Student: How can a helical minibinder grip strands and loops that mix aromatic rings and prolines with charged aspartates? The target is catechol 2,3-dioxygenase from Micromonosporaceae.

Target sequence: MAVQLNHTIVHTRDKRRSAQFLVQLLGLAQPTEYGPFLVVHVANDVSLDFVDDPGTIQPQHYAFLVTEKEFDQIFERIKAQGLTYWADPFHRRPGRINTNDGGRGVYWADPDGHNLEIITRPYGG

Starting binder: SEEEVRRARREQRRAMRELMRAYKKWEAEGPGASEETKQNLRQAIQNESQARNRLNQAKRRAQ

In silico complex, binder last:
Amino acid sequence: MAVQLNHTIVHTRDKRRSAQFLVQLLGLAQPTEYGPFLVVHVANDVSLDFVDDPGTIQPQHYAFLVTEKEFDQIFERIKAQGLTYWADPFHRRPGRINTNDGGRGVYWADPDGHNLEIITRPYGG
Amino acid sequence: SEEEVRRARREQRRAMRELMRAYKKWEAEGPGASEETKQNLRQAIQNESQARNRLNQAKRRAQ
Repeated sequence: MAVQLNHTIVHTRDKRRSAQFLVQLLGLAQPTEYGPFLVVHVANDVSLDFVDDPGTIQPQHYAFLVTEKEFDQIFERIKAQGLTYWADPFHRRPGRINTNDGGRGVYWADPDGHNLEIITRPYGG
Repeated sequence: SEEEVRRARREQRRAMRELMRAYKKWEAEGPGASEETKQNLRQAIQNESQARNRLNQAKRRAQ
């Protein structure tokens, strides 16, 4: 395989708060510093690079494929923190999860309004 | 090639230095940072990301 996603930039008002929010909920290693970025690694050699951005932050969507066991652990942390969560990306079904593709999925928001999602099965597959 | 990787690395290092400079200037101006300072920072973020992508692709082509 030739083309691989290496990283994506997560624009934030407070990179330390946002990176910590993500690693605590997903159970990931603590972020590492790289220049002005706080770098969060996921399992497939991709990183999310959090940076403070003074401009208007356009909400993005970040979805993570997790195991069923990981889903349980993450969802319990979402609930324990009192976070609002939804079954759908448009926030029309609050306080629910979905089973649309034979697995489970749930959405919540990060501190800057980015959509975060975990799923246990890839969509379409 | 190894030459392509070396060139891309120099460009990425330069872009990172400019990003750090822009970031420090933005921090120093604080909440009242000028629009020019903010725009320069946003541009420097984009430039470093592009240079980093070019470096990573060059490394893969050299495998």

Tutor: It must cover the nonpolar surfaces while leaving polar groups with partners or water. Every structure and effect here is predicted, and none is measured.

Student: Take R60Q, on the binder's second helix. Arg60 hydrogen-bonds to target Gln4 and rests against it.

Tutor: Predicted affinity is about unchanged, so the starting design remains our baseline, the best so far. Gln60 only grazes target Ala2 and Gln4, suggesting the arginine's contact matters little.

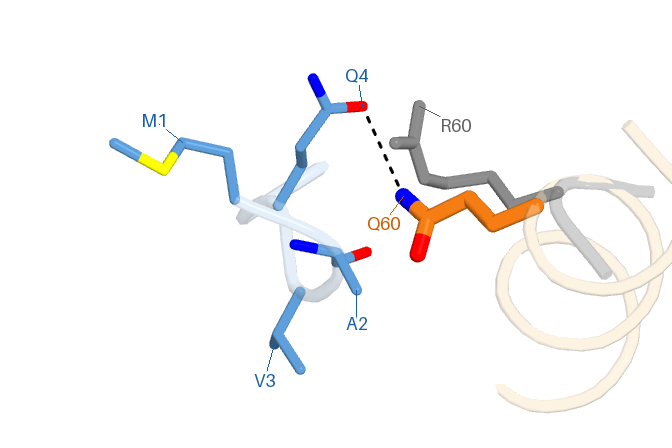
R60Q beside target Ala2 and Gln4, with the old side chain gray, the new one orange and target residues blue. Each close-up shows one of several predicted models, with close polar atoms joined by dashes; some don't hold up in repeat predictions, and the text doesn't count them.

Student: What about L41Y, on the same helix? Leu41 lies against target Pro54.

Tutor: Predicted affinity rises, and this becomes the baseline. Tyr41 keeps the Pro54 contact and hydrogen-bonds to the backbone of target Asp52, though binder Tyr23 loses its bond to that residue. A flat ring may cover proline better.

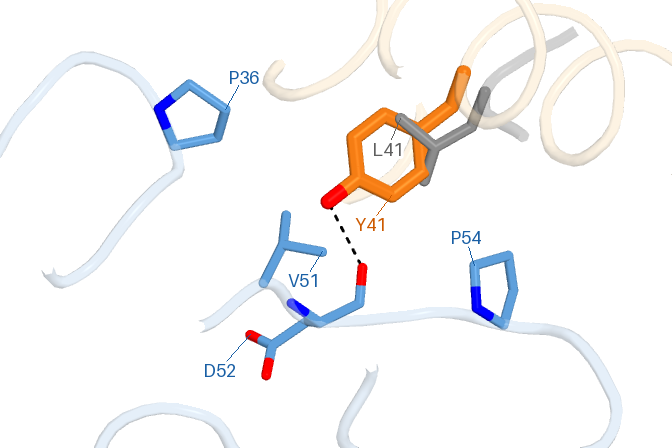
L41Y with target Asp52 and Pro54.

Student: Suppose Y41L, N56P and R60Q come together. Tyr41 holds target Asp52 and Pro54, Asn56 hydrogen-bonds to target Asn6, and Arg60 now bonds to target Ala2's backbone.

Tutor: That is a far poorer predicted binder and is set aside. Leu41 keeps only Pro54, Pro56 has no lasting contact, and Gln60 brushes target Met1. Losing the ring and putting proline in a helix could both hurt, but this step cannot separate them.

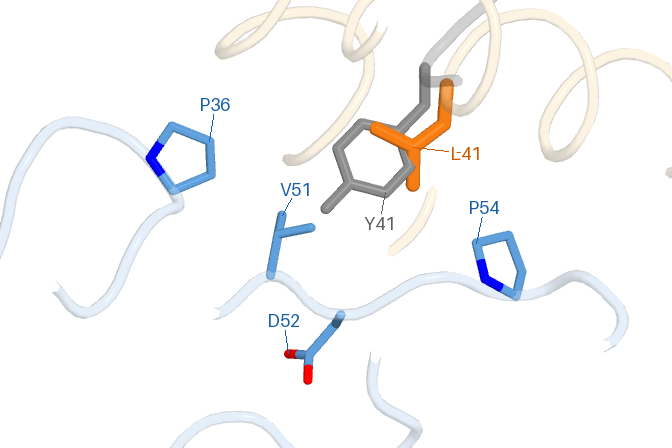
Y41L with target Asp52 and Pro54.

Student: And Y23D, E27K and R60Q? On the first helix, Tyr23 hydrogen-bonds to target Lys15 and leans on target Pro36, while Glu27 has no regular partner. Arg60 bonds to Ala2 as before.

Tutor: Predicted affinity increases, and all three enter the baseline. Asp23 skims Pro36, Gln60 skims Gln4, and Lys27 sits near the like-charged Lys15, hardly an explanation. Binder Arg42 gains contacts with target Gly55 and Thr56, which may help, but no single swap can take credit.

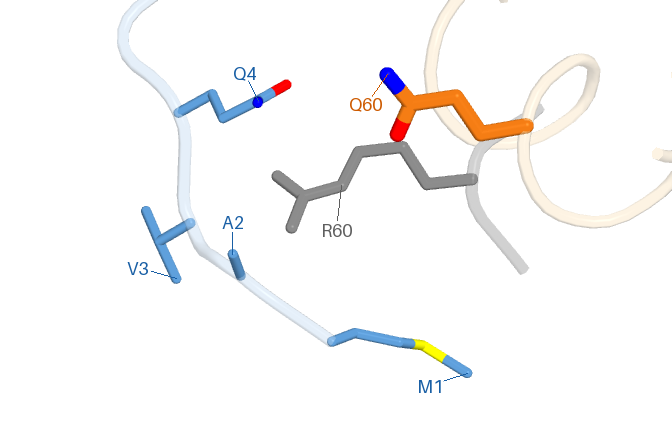
R60Q with target Ala2 and Gln4.

Student: What does Q12V do? Gln12, on the first helix, hydrogen-bonds to target Tyr34.

Tutor: It gives a better predicted binder, our new baseline. Val12 scarcely reaches Tyr34, but binder Glu48 now settles against that ring and binder Ser49 against target His7. A compact side chain may leave room for the second helix to seat.

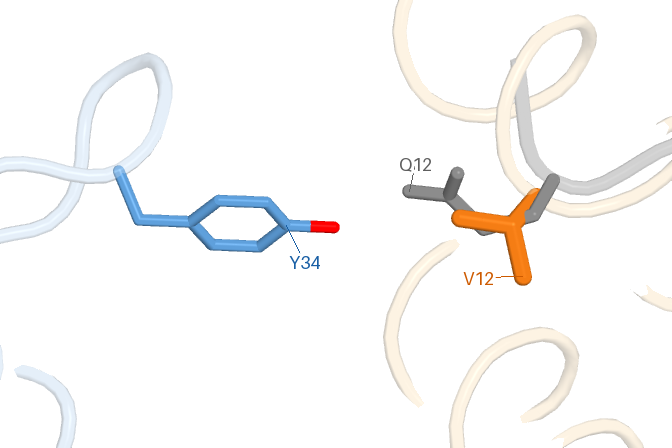
Q12V with target Tyr34.

Student: How about N53Y? Binder Asn53 only brushes target Asn6 and His7.

Tutor: Predicted affinity falls sharply, so Asn53 stays. The variant has no reliable placement on the target, leaving no contacts to interpret. Perhaps the ring is too bulky here.

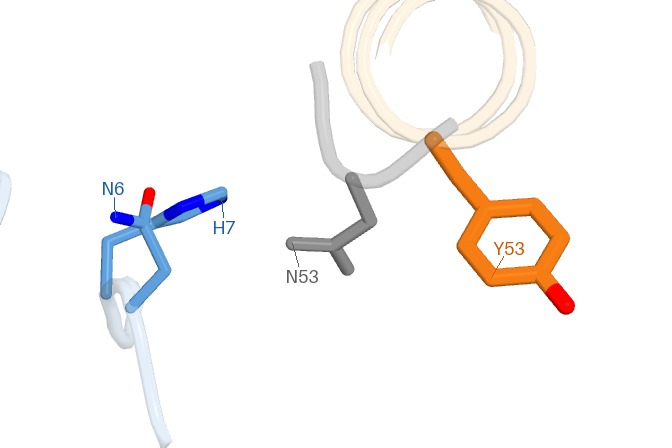
N53Y with target Asn6 and His7.

Student: Then L19Q? Leu19, on the first helix, nestles against target Pro36 and Phe37.

Tutor: This is expected to reduce affinity greatly, and we keep leucine. How the variant would sit is uncertain. A polar amide probably suits that greasy patch badly, since it would shed water without finding partners.

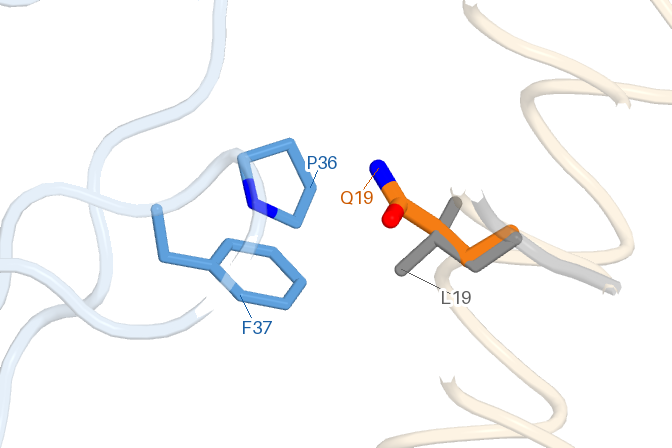
L19Q, laid onto the earlier design's pose, with target Pro36 and Phe37.

Student: What happens with R52K? Binder Arg52 lies against target His7 and Tyr34 and forms a salt bridge with target Asp49.

Tutor: Predicted affinity drops steeply, so arginine remains. Lys52 keeps the salt bridge and Tyr34 but loses His7, against which binder Ser49 also stops packing. Charge alone seems insufficient: arginine's broad, flat tip probably fits among the rings better.

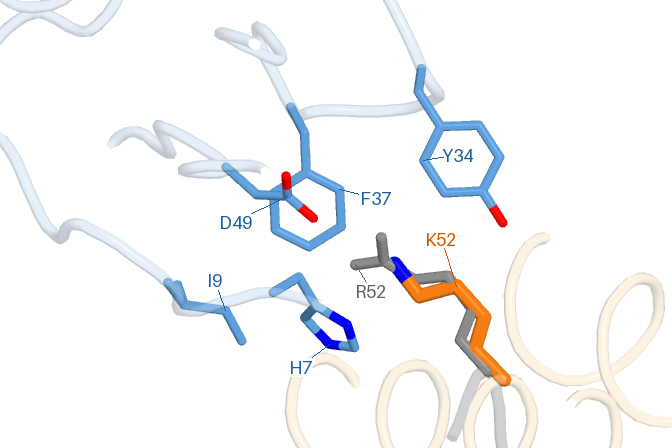
R52K with target His7, Tyr34 and Asp49.

Student: And E48A? Binder Glu48 both hydrogen-bonds to target Tyr34 and presses against it.

Tutor: The result is a much poorer predicted binder, and Glu48 is retained. Alanine makes no lasting contact, and binder Met16, Arg42 and Ser49 each lose packing, although binder Lys27 gains a salt bridge with target Asp52. Glutamate's hold on Tyr34 may steady the wider interface.

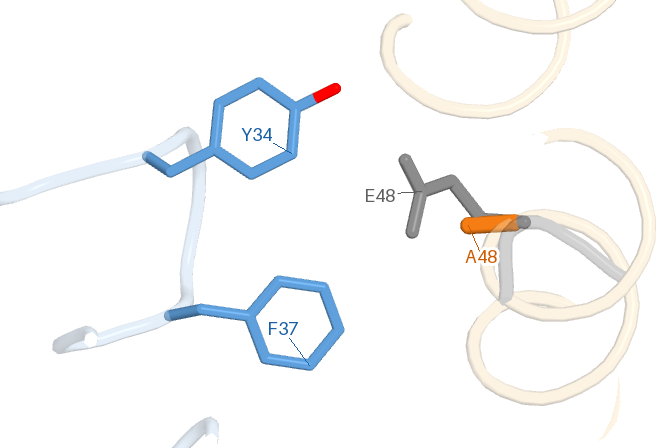
E48A with target Tyr34 and Phe37.

Student: What of N56A? By now, binder Asn56 only grazes target Asn6.

Tutor: Predicted affinity hardly moves, and the baseline stands. Alanine grazes Asn6 too, so the amide seems dispensable. Any harm from the earlier proline more likely came through the helix backbone.

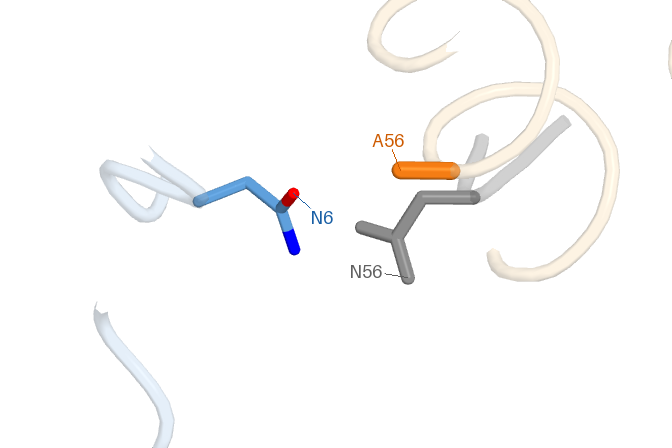
N56A with target Asn6.

Student: Consider L19I, again where leucine meets target Pro36 and Phe37.

Tutor: Predicted affinity decreases greatly, so Leu19 stays. Ile19 keeps Pro36 but misses Phe37, and binder Ile45 loses target Val51. Isoleucine is just as greasy but branches nearer the backbone, so shape apparently matters as well.

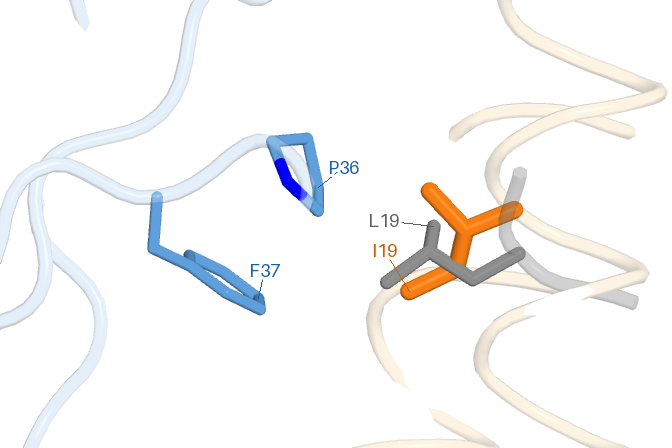
L19I with target Pro36 and Phe37.

Student: How does M16Y fare? Met16, on the first helix, lies across target Tyr34, Gly35 and Pro36.

Tutor: It is a poorer predicted binder and isn't carried forward. Tyr16 keeps Tyr34 and Gly35, adding a hydrogen bond to the glycine's backbone, but loses Pro36. Flexible methionine probably follows this bend better than a rigid ring.

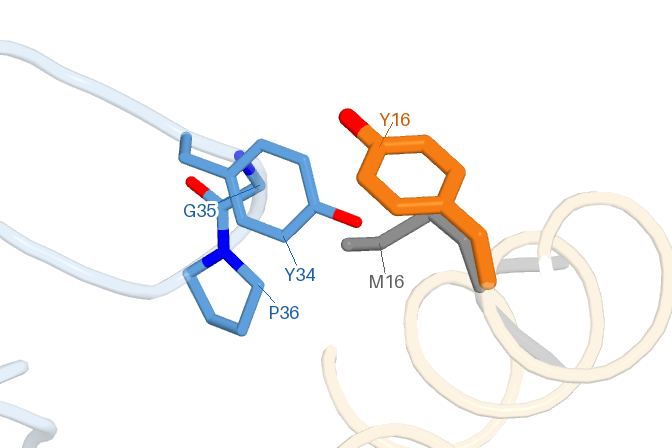
M16Y with target Tyr34, Gly35 and Pro36.

Student: And V12H, where binder Val12 scarcely reaches target Tyr34?

Tutor: Predicted affinity falls, so valine remains. His12 hydrogen-bonds to Tyr34, but binder Glu48 stops packing there, Met16 loses target Pro36, and Ser49 packs no longer against target His7. Like glutamine, histidine may engage Tyr34 at the expense of more useful contacts.

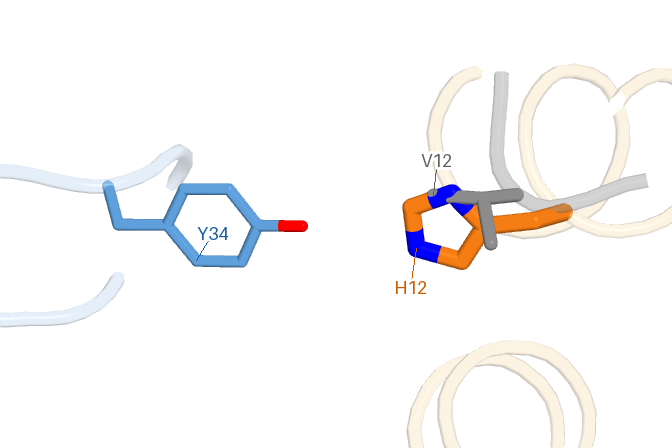
V12H with target Tyr34.

Student: What about Y41F? Binder Tyr41 covers target Pro54 and hydrogen-bonds to target Asp52's backbone.

Tutor: This swap is expected to enhance affinity, and it joins the baseline. Phe41 gives up the hydrogen bond and lies against target Asp53 and Pro54. That suggests the ring, rather than the hydroxyl, was tyrosine's advantage over leucine.

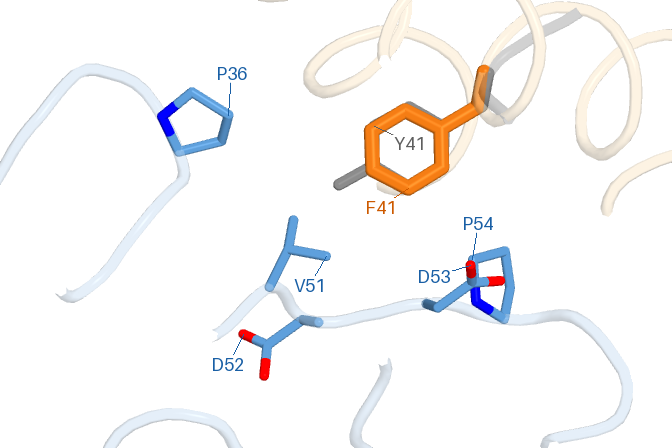
Y41F with target Asp52, Asp53 and Pro54.

Student: And K38Y? Lys38, on the second helix, also rests on target Pro54.

Tutor: Predicted affinity decreases, and lysine stays. Tyr38 hydrogen-bonds to target Asp53 and touches it, Pro54 and Gly55, so the contacts don't explain the loss. Possibly a positive charge is useful near this acidic stretch.

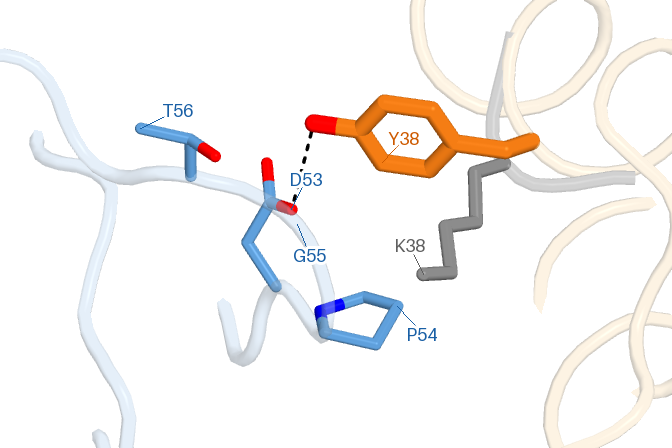
K38Y with target Asp53, Pro54 and Gly55.

Student: What does D23E do? Binder Asp23 just skims target Pro36.

Tutor: It is expected to reduce affinity, so Asp23 is kept. Glu23 packs against Pro36, but binder Met20 loses target Gly35 and Phe41 loses target Asp53. The longer side chain may nudge the binder out of position.

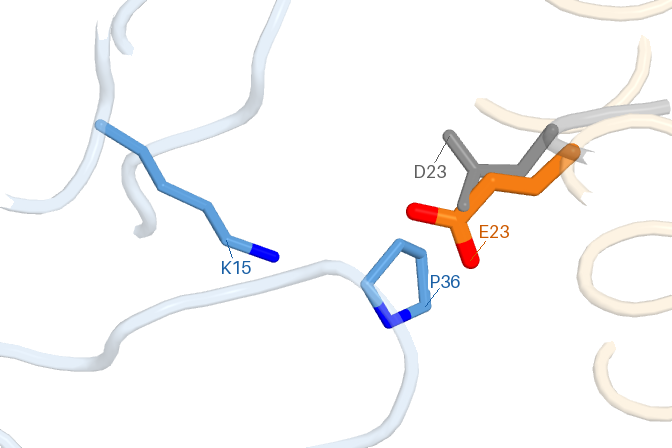
D23E with target Lys15 and Pro36.

Student: Which design comes out best?

Tutor: The baseline carrying Q12V, Y23D, E27K, L41F and R60Q. It is a far better predicted binder than the start, with a confidently modelled interface.

Final binder: SEEEVRRARREVRRAMRELMRADKKWKAEGPGASEETKQNFRQAIQNESQARNRLNQAKQRAQ

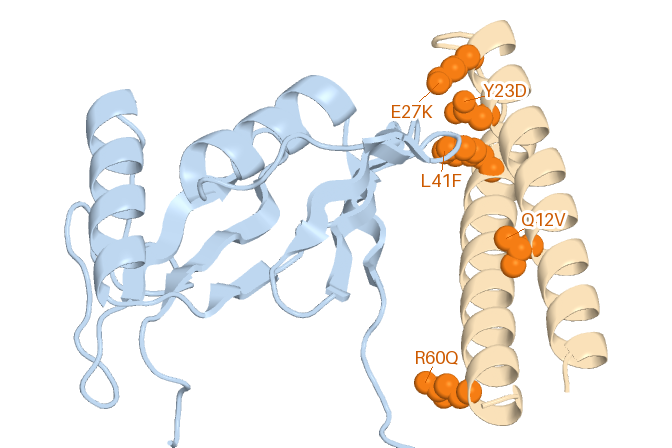
The final complex, with the target pale blue, the binder pale orange and side chains that differ from the start as orange spheres.

Student: So what does this target want from a binder?

Tutor: The predictions favor well-fitted nonpolar side chains over the target's stretch from Tyr34 to Phe37: flexible Met16 and, especially, Leu19. They favor Phe41, a ring without a hydroxyl, on target Pro54, with Lys38 alongside. Binder Glu48 should hold target Tyr34, while Arg52 spans target His7, Tyr34 and Asp49. Binder Met20, Trp26, Arg42, Ile45 and Ser49 complete the modelled interface, though none was varied.

On the binder, compact residues are favored at 12 and 23, while 56 tolerates alanine and 60 glutamine. The predictions argue against glutamine or isoleucine at 19, lysine at 52, alanine at 48, tyrosine at 16, 38 or 53, and probably proline within a helix. An added hydrogen bond is no guarantee of higher predicted affinity, particularly when it costs packing elsewhere.